Supplementary Note: Sequential mutants of a nanobody against a bacterial ABM domain-containing protein

The target is an ABM domain-containing protein from bacteria.

Target sequence: MIERHVTFNVIPGKEKDFETLFKEEYSIAMSRQPGFGSVTLLKEHEKEAVYQMVIRFQSLETAAAWRDPADQKALSPKIKALYKESTVQVYEVITQKIAS

Starting nanobody, numbered sequentially along the chain, as is the target: QVQLQESGGGLVQPGGSLRLSCAASGSISSNNLMGWYRQTPGNQRELVATILIGGVAEYADSLKGRFTISRENAENTVYLQMNSLKPEDTAIYYCKYVKFRSFDENVDYWGQGTQVTVSS

The two are predicted to dock like this:
């Protein structure tokens, strides 16, 4: 499994708009894509306006293709208006332990 | 821009082996995926194998065990070792480079392709 980690520096004052757009529109659109595993939006505990979106994909090919569908580009301009910059890192999942 | 230089294709007898190489140059990203796809006339390009910079690889199910992808990150080069070749492996093999650019956008680069012909 592959995780895509996207760190956002959200424009100060737009944090609620960013969270709302992600929760109500973007995460739902993501959940409908083939190869989608999960998405989590995190806010940095000690910093205002610093967020991380953690996306898990079922395969490398679905992770590589995820950003190509034209349908998703309809939401990207809305999100881009709310942050100053982002960075992307891609990880392989080596181990995961979940409480049972 | 990323430029891809493929090599190693050619004519081989059934049961033989070939090793394809693809060197990436230009604006190389720290986060990328490289891989191989193949195409026969009248068909879409199909996945052969992909590999992340960290070495995690994915293969088409039918090719696992016969084909091995590897990469040399210092040279930005990906390799495809093809063993036990069959006539149905005859295709143009394309190198692919995926740049993870932003949360909503990847940029794909393709090589020009190298012909692999397996003839009995």

Both the structures and the changes in binding described below are the output of a computational model; none of them was measured.

1. The first mutant carries the swap L52→I in CDR2 of the starting design, which serves as the current lead. Its predicted affinity is lower, and L52 stays. In the lead, binder L52 packs against target L60 and V90, two greasy residues. The model gives no reliable placement for I52, so its new contacts are unknown. Isoleucine is as hydrophobic as leucine and similar in size, so the difference in side-chain shape is the likelier cause.

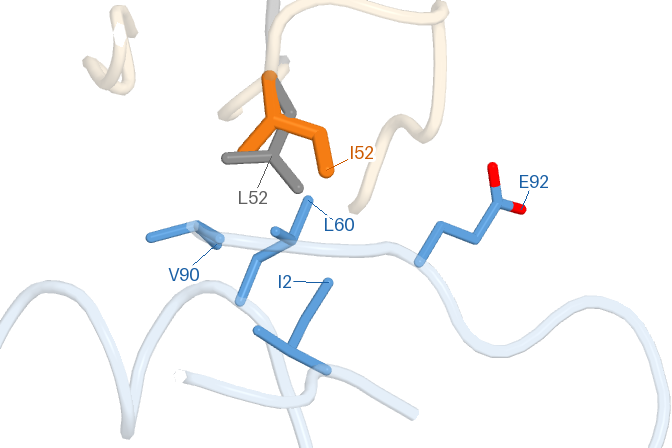
Close-up of L52→I, with the old side chain in gray, the new one in orange and target residues I2, L60, V90 and E92 in blue. Here and below, any dashes link polar atoms that lie close in one sampled model; some don't hold up in repeat predictions, and the text doesn't count them.

2. The next mutant makes the swap E58→R, also in CDR2. It is predicted to bind more weakly than the current lead, which is unchanged. Binder E58 uses its side chain to hydrogen-bond to the backbone of target L60 and E61, and it also packs on L60. Where R58 would sit is uncertain. Arginine is longer and carries the opposite charge, so it probably cannot take over the acid's hydrogen bonds.

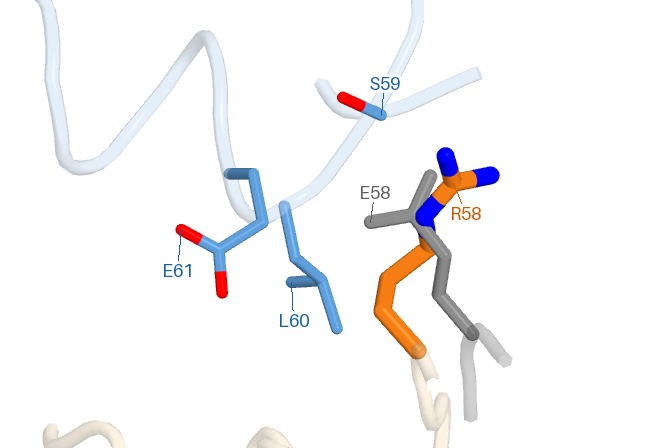
Close-up of E58→R, with target residues S59, L60 and E61.

3. Three CDR2 swaps come together here: G55→K, V56→T and E58→I. The modelled interaction gets weaker, and none of the three is kept. In the current lead, binder G55 has no lasting contact with the target, V56 packs on target E92, and E58 holds the backbone of L60 and E61. The model does not place any of the new side chains with confidence. Isoleucine cannot make the hydrogen bonds of E58, which may contribute, but the three effects cannot be separated.

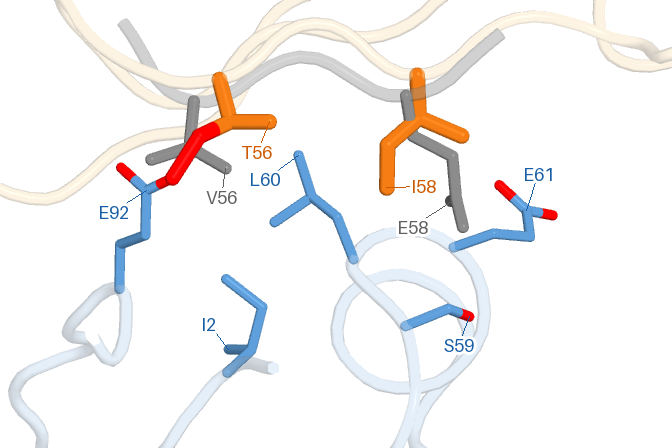
Close-up of V56→T and E58→I, with target residues I2, S59, L60, E61 and E92.

4. This mutant has the swap L33→K in CDR1. It is a poorer predicted binder than the current lead, so L33 remains. Binder L33 rests against target L60, a contact between two hydrophobic side chains. The position of K33 is not resolved with any confidence. A plausible reason for the loss is that lysine brings a positive charge to a spot where the target offers a greasy surface.

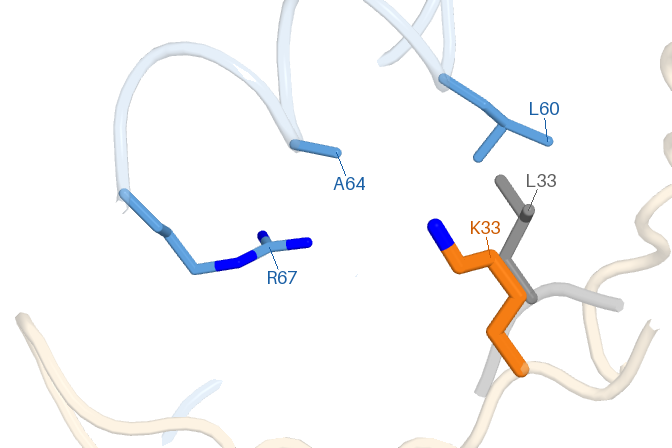
Close-up of L33→K, with target residues L60, A64 and R67.

5. In CDR3, the swap S102→E is tested. Predicted affinity is lower than for the current lead, and S102 is retained. The contact recorded for binder S102 is a hydrogen bond from its own backbone to target R4, so the serine side chain is not what makes it. The model is unsure where E102 lies. An acid near R4 might have been expected to help, so charge does not explain the result; the larger side chain may simply fit poorly.

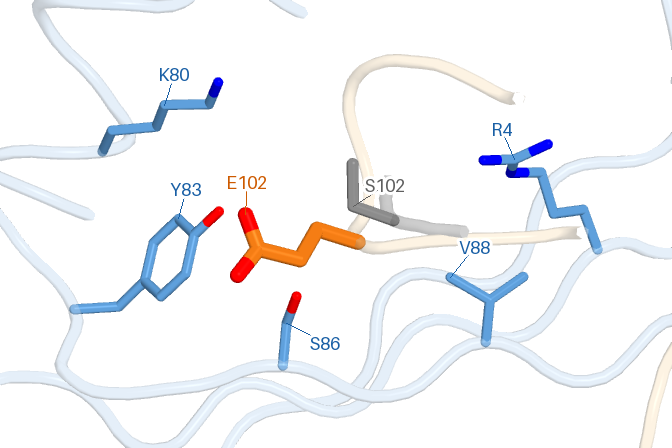
Close-up of S102→E, with target residues R4, K80, Y83, S86 and V88.

6. Two distant swaps are paired in this mutant: E58→I in CDR2 and D104→S in CDR3. Together they are predicted to bind more weakly, and the current lead stands. Binder E58 contributes the backbone hydrogen bonds at target L60 and E61, while binder D104 forms a salt bridge with target K80. Neither replacement is placed reliably. Isoleucine cannot hydrogen-bond through its side chain and serine has no charge to pair with K80, but the share of each swap is unknown.

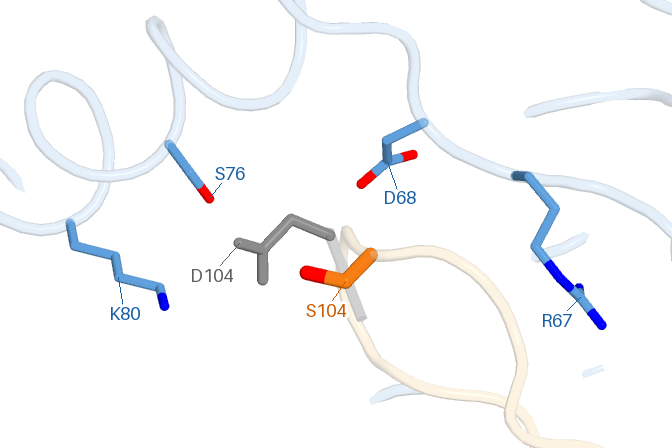
Close-up of D104→S, with target residues R67, D68, S76 and K80.

7. The swap N31→H in CDR1 leaves predicted affinity about the same, and the current lead keeps N31. The asparagine side chain hydrogen-bonds to the backbone of target V88. Histidine preserves that bond and adds packing against target Q89. Since the main contact survives, a near-neutral result is reasonable; the extra packing appears to add little.

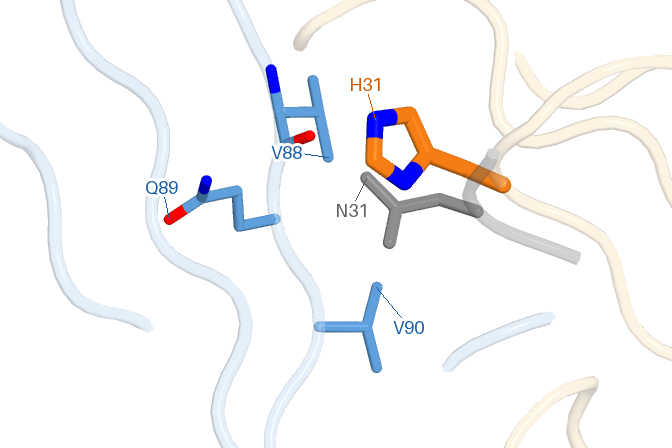
Close-up of N31→H, with target residues V88, Q89 and V90.

8. The swap N106→D in CDR3 gives a better predicted binder, and D106 enters the current lead. Binder N106 hydrogen-bonds through its side chain to target R4 and to the backbone of A63 and A64. D106 instead forms a salt bridge with R4, while its backbone hydrogen-bonds to target R67, on which it also packs. Elsewhere, F103 gains backbone hydrogen bonds to R4 and S86, whereas N31 loses its bond to V88. Placing a negative charge beside positive R4 is the likeliest source of the gain.

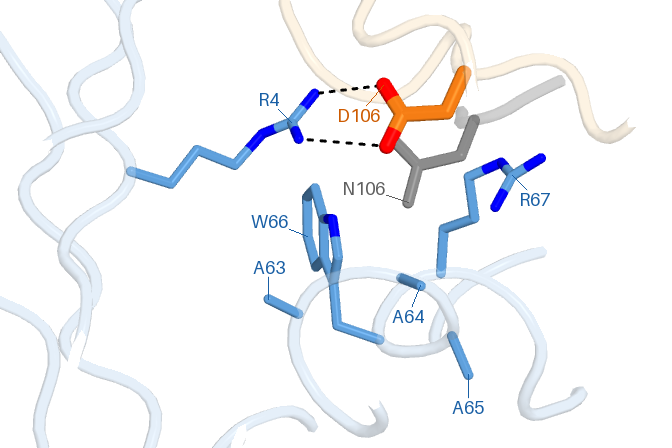
Close-up of N106→D, with target residues R4, A63, A64, A65, W66 and R67.

9. Position 102 is revisited with the swap S102→I. The modelled interaction becomes much weaker, and the current lead does not change. As before, the serine's recorded contact is its backbone hydrogen bond to target R4. I102 has no dependable placement, so what happens to that bond cannot be read. Isoleucine is bulkier than serine, as glutamate is, and size is again a plausible problem.

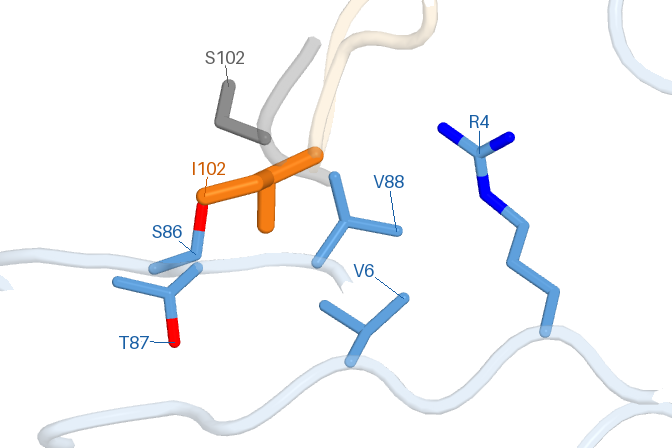
Close-up of S102→I, with the variant laid onto the earlier design's pose, and target residues R4, V6, S86, T87 and V88.

10. Here the swap is V107→T, in CDR3. This mutant is predicted to bind more weakly than the current lead, which keeps V107. Binder V107 makes only slight contact with target R67, and T107 makes no steady contact at all. The neighboring D106 also loses its packing on R67. Threonine is close to valine in size but more polar, which may matter, yet these small changes explain the result only in part.

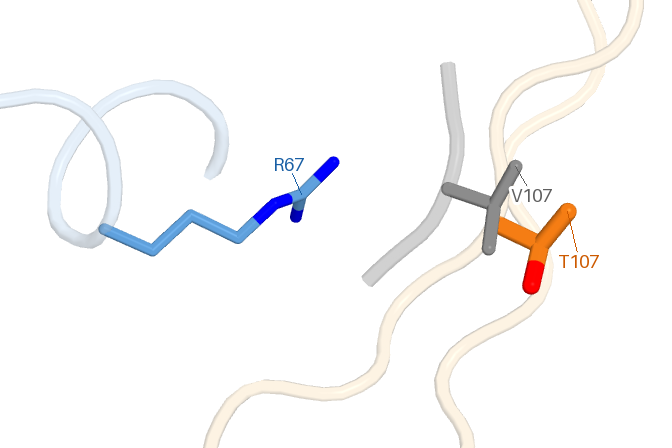
Close-up of V107→T, with target residue R67.

11. This mutant combines S30→R in CDR1 with V56→Y in CDR2. It is predicted to bind more tightly, and both swaps join the current lead. Position 30 has no steady target contact before or after. Binder V56 packs only on target E92, whereas Y56 packs on I2, L60 and E92, and its side chain hydrogen-bonds to the backbone of M1. The large aromatic ring with its hydroxyl is a likely contributor, although neither swap is tested alone.

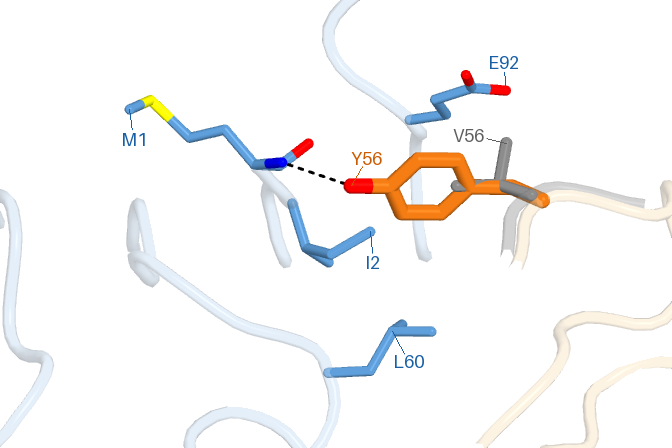
Close-up of V56→Y, with target residues M1, I2, L60 and E92.

12. With the swap S102→G, the mutant has higher predicted affinity, and G102 becomes part of the current lead. In this lead, binder S102 packs on target S86; G102 gives that up and hydrogen-bonds through its backbone to target R4. There are costs nearby: F103 no longer packs on V6, and D104 loses a backbone hydrogen bond to R67. Removing the side chain may relieve crowding, which agrees with the poorer predictions for the larger E102 and I102.

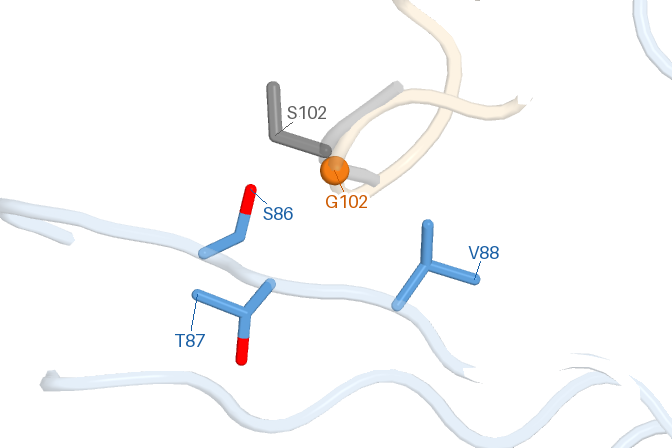
Close-up of S102→G, with target residues S86, T87 and V88.

13. The CDR3 swap F103→T lowers predicted affinity, so the current lead retains F103. Binder F103 is widely engaged: it packs on target F8, Y26, M53, W66, I79, K80 and Y83, and its backbone hydrogen-bonds to R4 and S86. T103 keeps only the packing on F8 and M53. D104 gains a hydrogen bond to target Q72 but loses its packing on W66. Threonine is probably too small and too polar to fill this largely hydrophobic site.

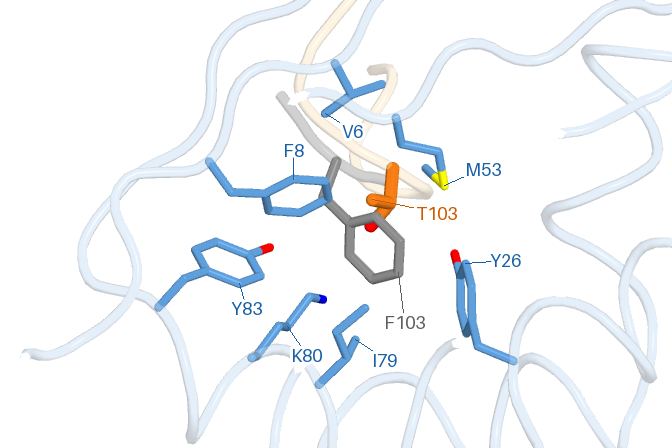
Close-up of F103→T, with target residues V6, F8, Y26, M53, I79, K80 and Y83.

14. Two acids are neutralized in one mutant, D106→N and D108→T. The predicted interaction is far weaker, and the current lead keeps both aspartates. Binder D106 forms a salt bridge with target R4, and D108 forms one with target R67. N106 returns to hydrogen bonds with R4 and the backbone of A63 and A64, while T108 has no steady contact. Losing two charge pairs is a reasonable explanation, though the pairing hides how much each one matters.

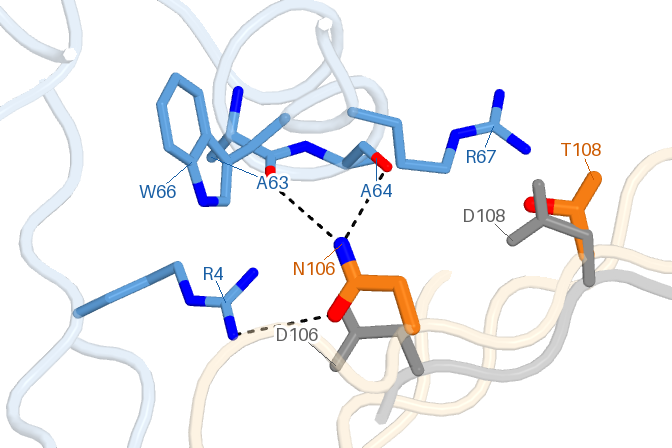
Close-up of D106→N and D108→T, with target residues R4, A63, A64, W66 and R67.

15. Three swaps are made at once: L33→V in CDR1, and F103→L and D104→F in CDR3. The result is a better predicted binder, and all three enter the current lead. V33 has only a faint contact with target L60. L103 packs on V6, F8, Y26, M53 and I79, a narrower set than F103 had. D104 gives up its salt bridge with K80, but F104 packs on R4, I55, F57, A63, W66 and R67. That broad aromatic packing may outweigh the losses, though the mutant does not isolate it.

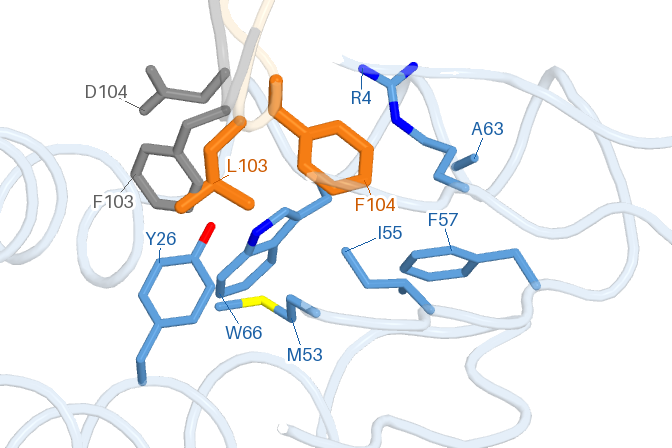
Close-up of F103→L and D104→F, with target residues R4, Y26, M53, I55, F57, A63 and W66.

16. The swap F104→L tests that position alone. The mutant is predicted to bind more weakly, and F104 stays in the current lead. F104 spans target R4, I55, F57, A63, W66 and R67, whereas L104 packs only on W66. Leucine is hydrophobic but smaller and not aromatic, so it probably cannot cover the same surface.

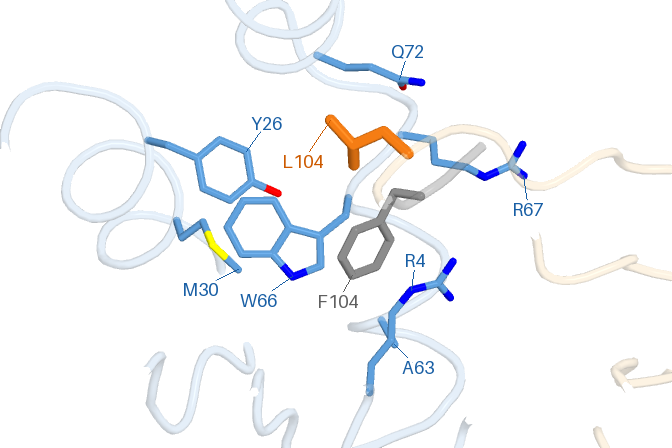
Close-up of F104→L, with target residues R4, Y26, M30, A63, W66, R67 and Q72.

The best predicted design is therefore the lead established by L33→V, F103→L and D104→F, which also carries S30→R, V56→Y, S102→G and N106→D. Its predicted affinity is far higher than that of the starting design.

Best predicted nanobody: QVQLQESGGGLVQPGGSLRLSCAASGSISRNNVMGWYRQTPGNQRELVATILIGGYAEYADSLKGRFTISRENAENTVYLQMNSLKPEDTAIYYCKYVKFRGLFEDVDYWGQGTQVTVSS

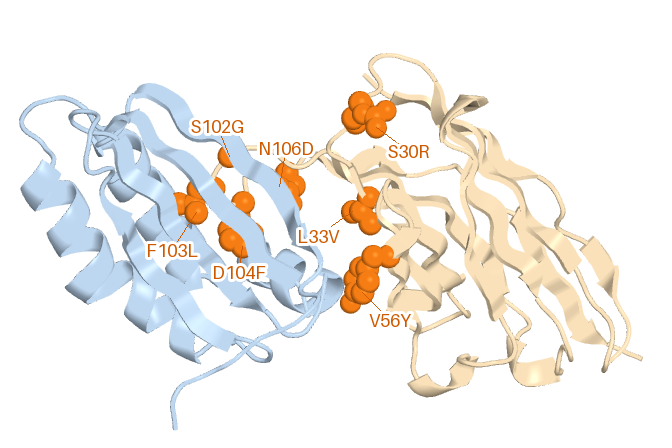
The whole complex, with the target in pale blue, the nanobody in pale orange and the side chains that differ from the start shown as orange spheres.

What this target wants from a binder, as far as the predictions show, is a CDR3 that joins hydrophobic packing to well-placed acids. At binder position 103 they favor a sizeable hydrophobic side chain, phenylalanine or leucine, against target F8, Y26, M53 and I79; threonine is disfavored. At 104 they favor phenylalanine over leucine, beside W66 and its neighbors. At 106 they favor aspartate facing R4. D108, paired with R67, also looks worth keeping, although it was only removed together with D106. Position 102 favors glycine, and larger side chains there are best avoided.

In CDR2, the predictions favor leucine at 52 and glutamate at 58, where arginine does worse and isoleucine appears only in weaker combinations. Tyrosine at 56 looks promising around M1, I2, L60 and E92, with the reservation that it arrived alongside S30→R. In CDR1, position 33 disfavors lysine and tolerates valine in a favorable combination, while 31 accepts asparagine or histidine about equally.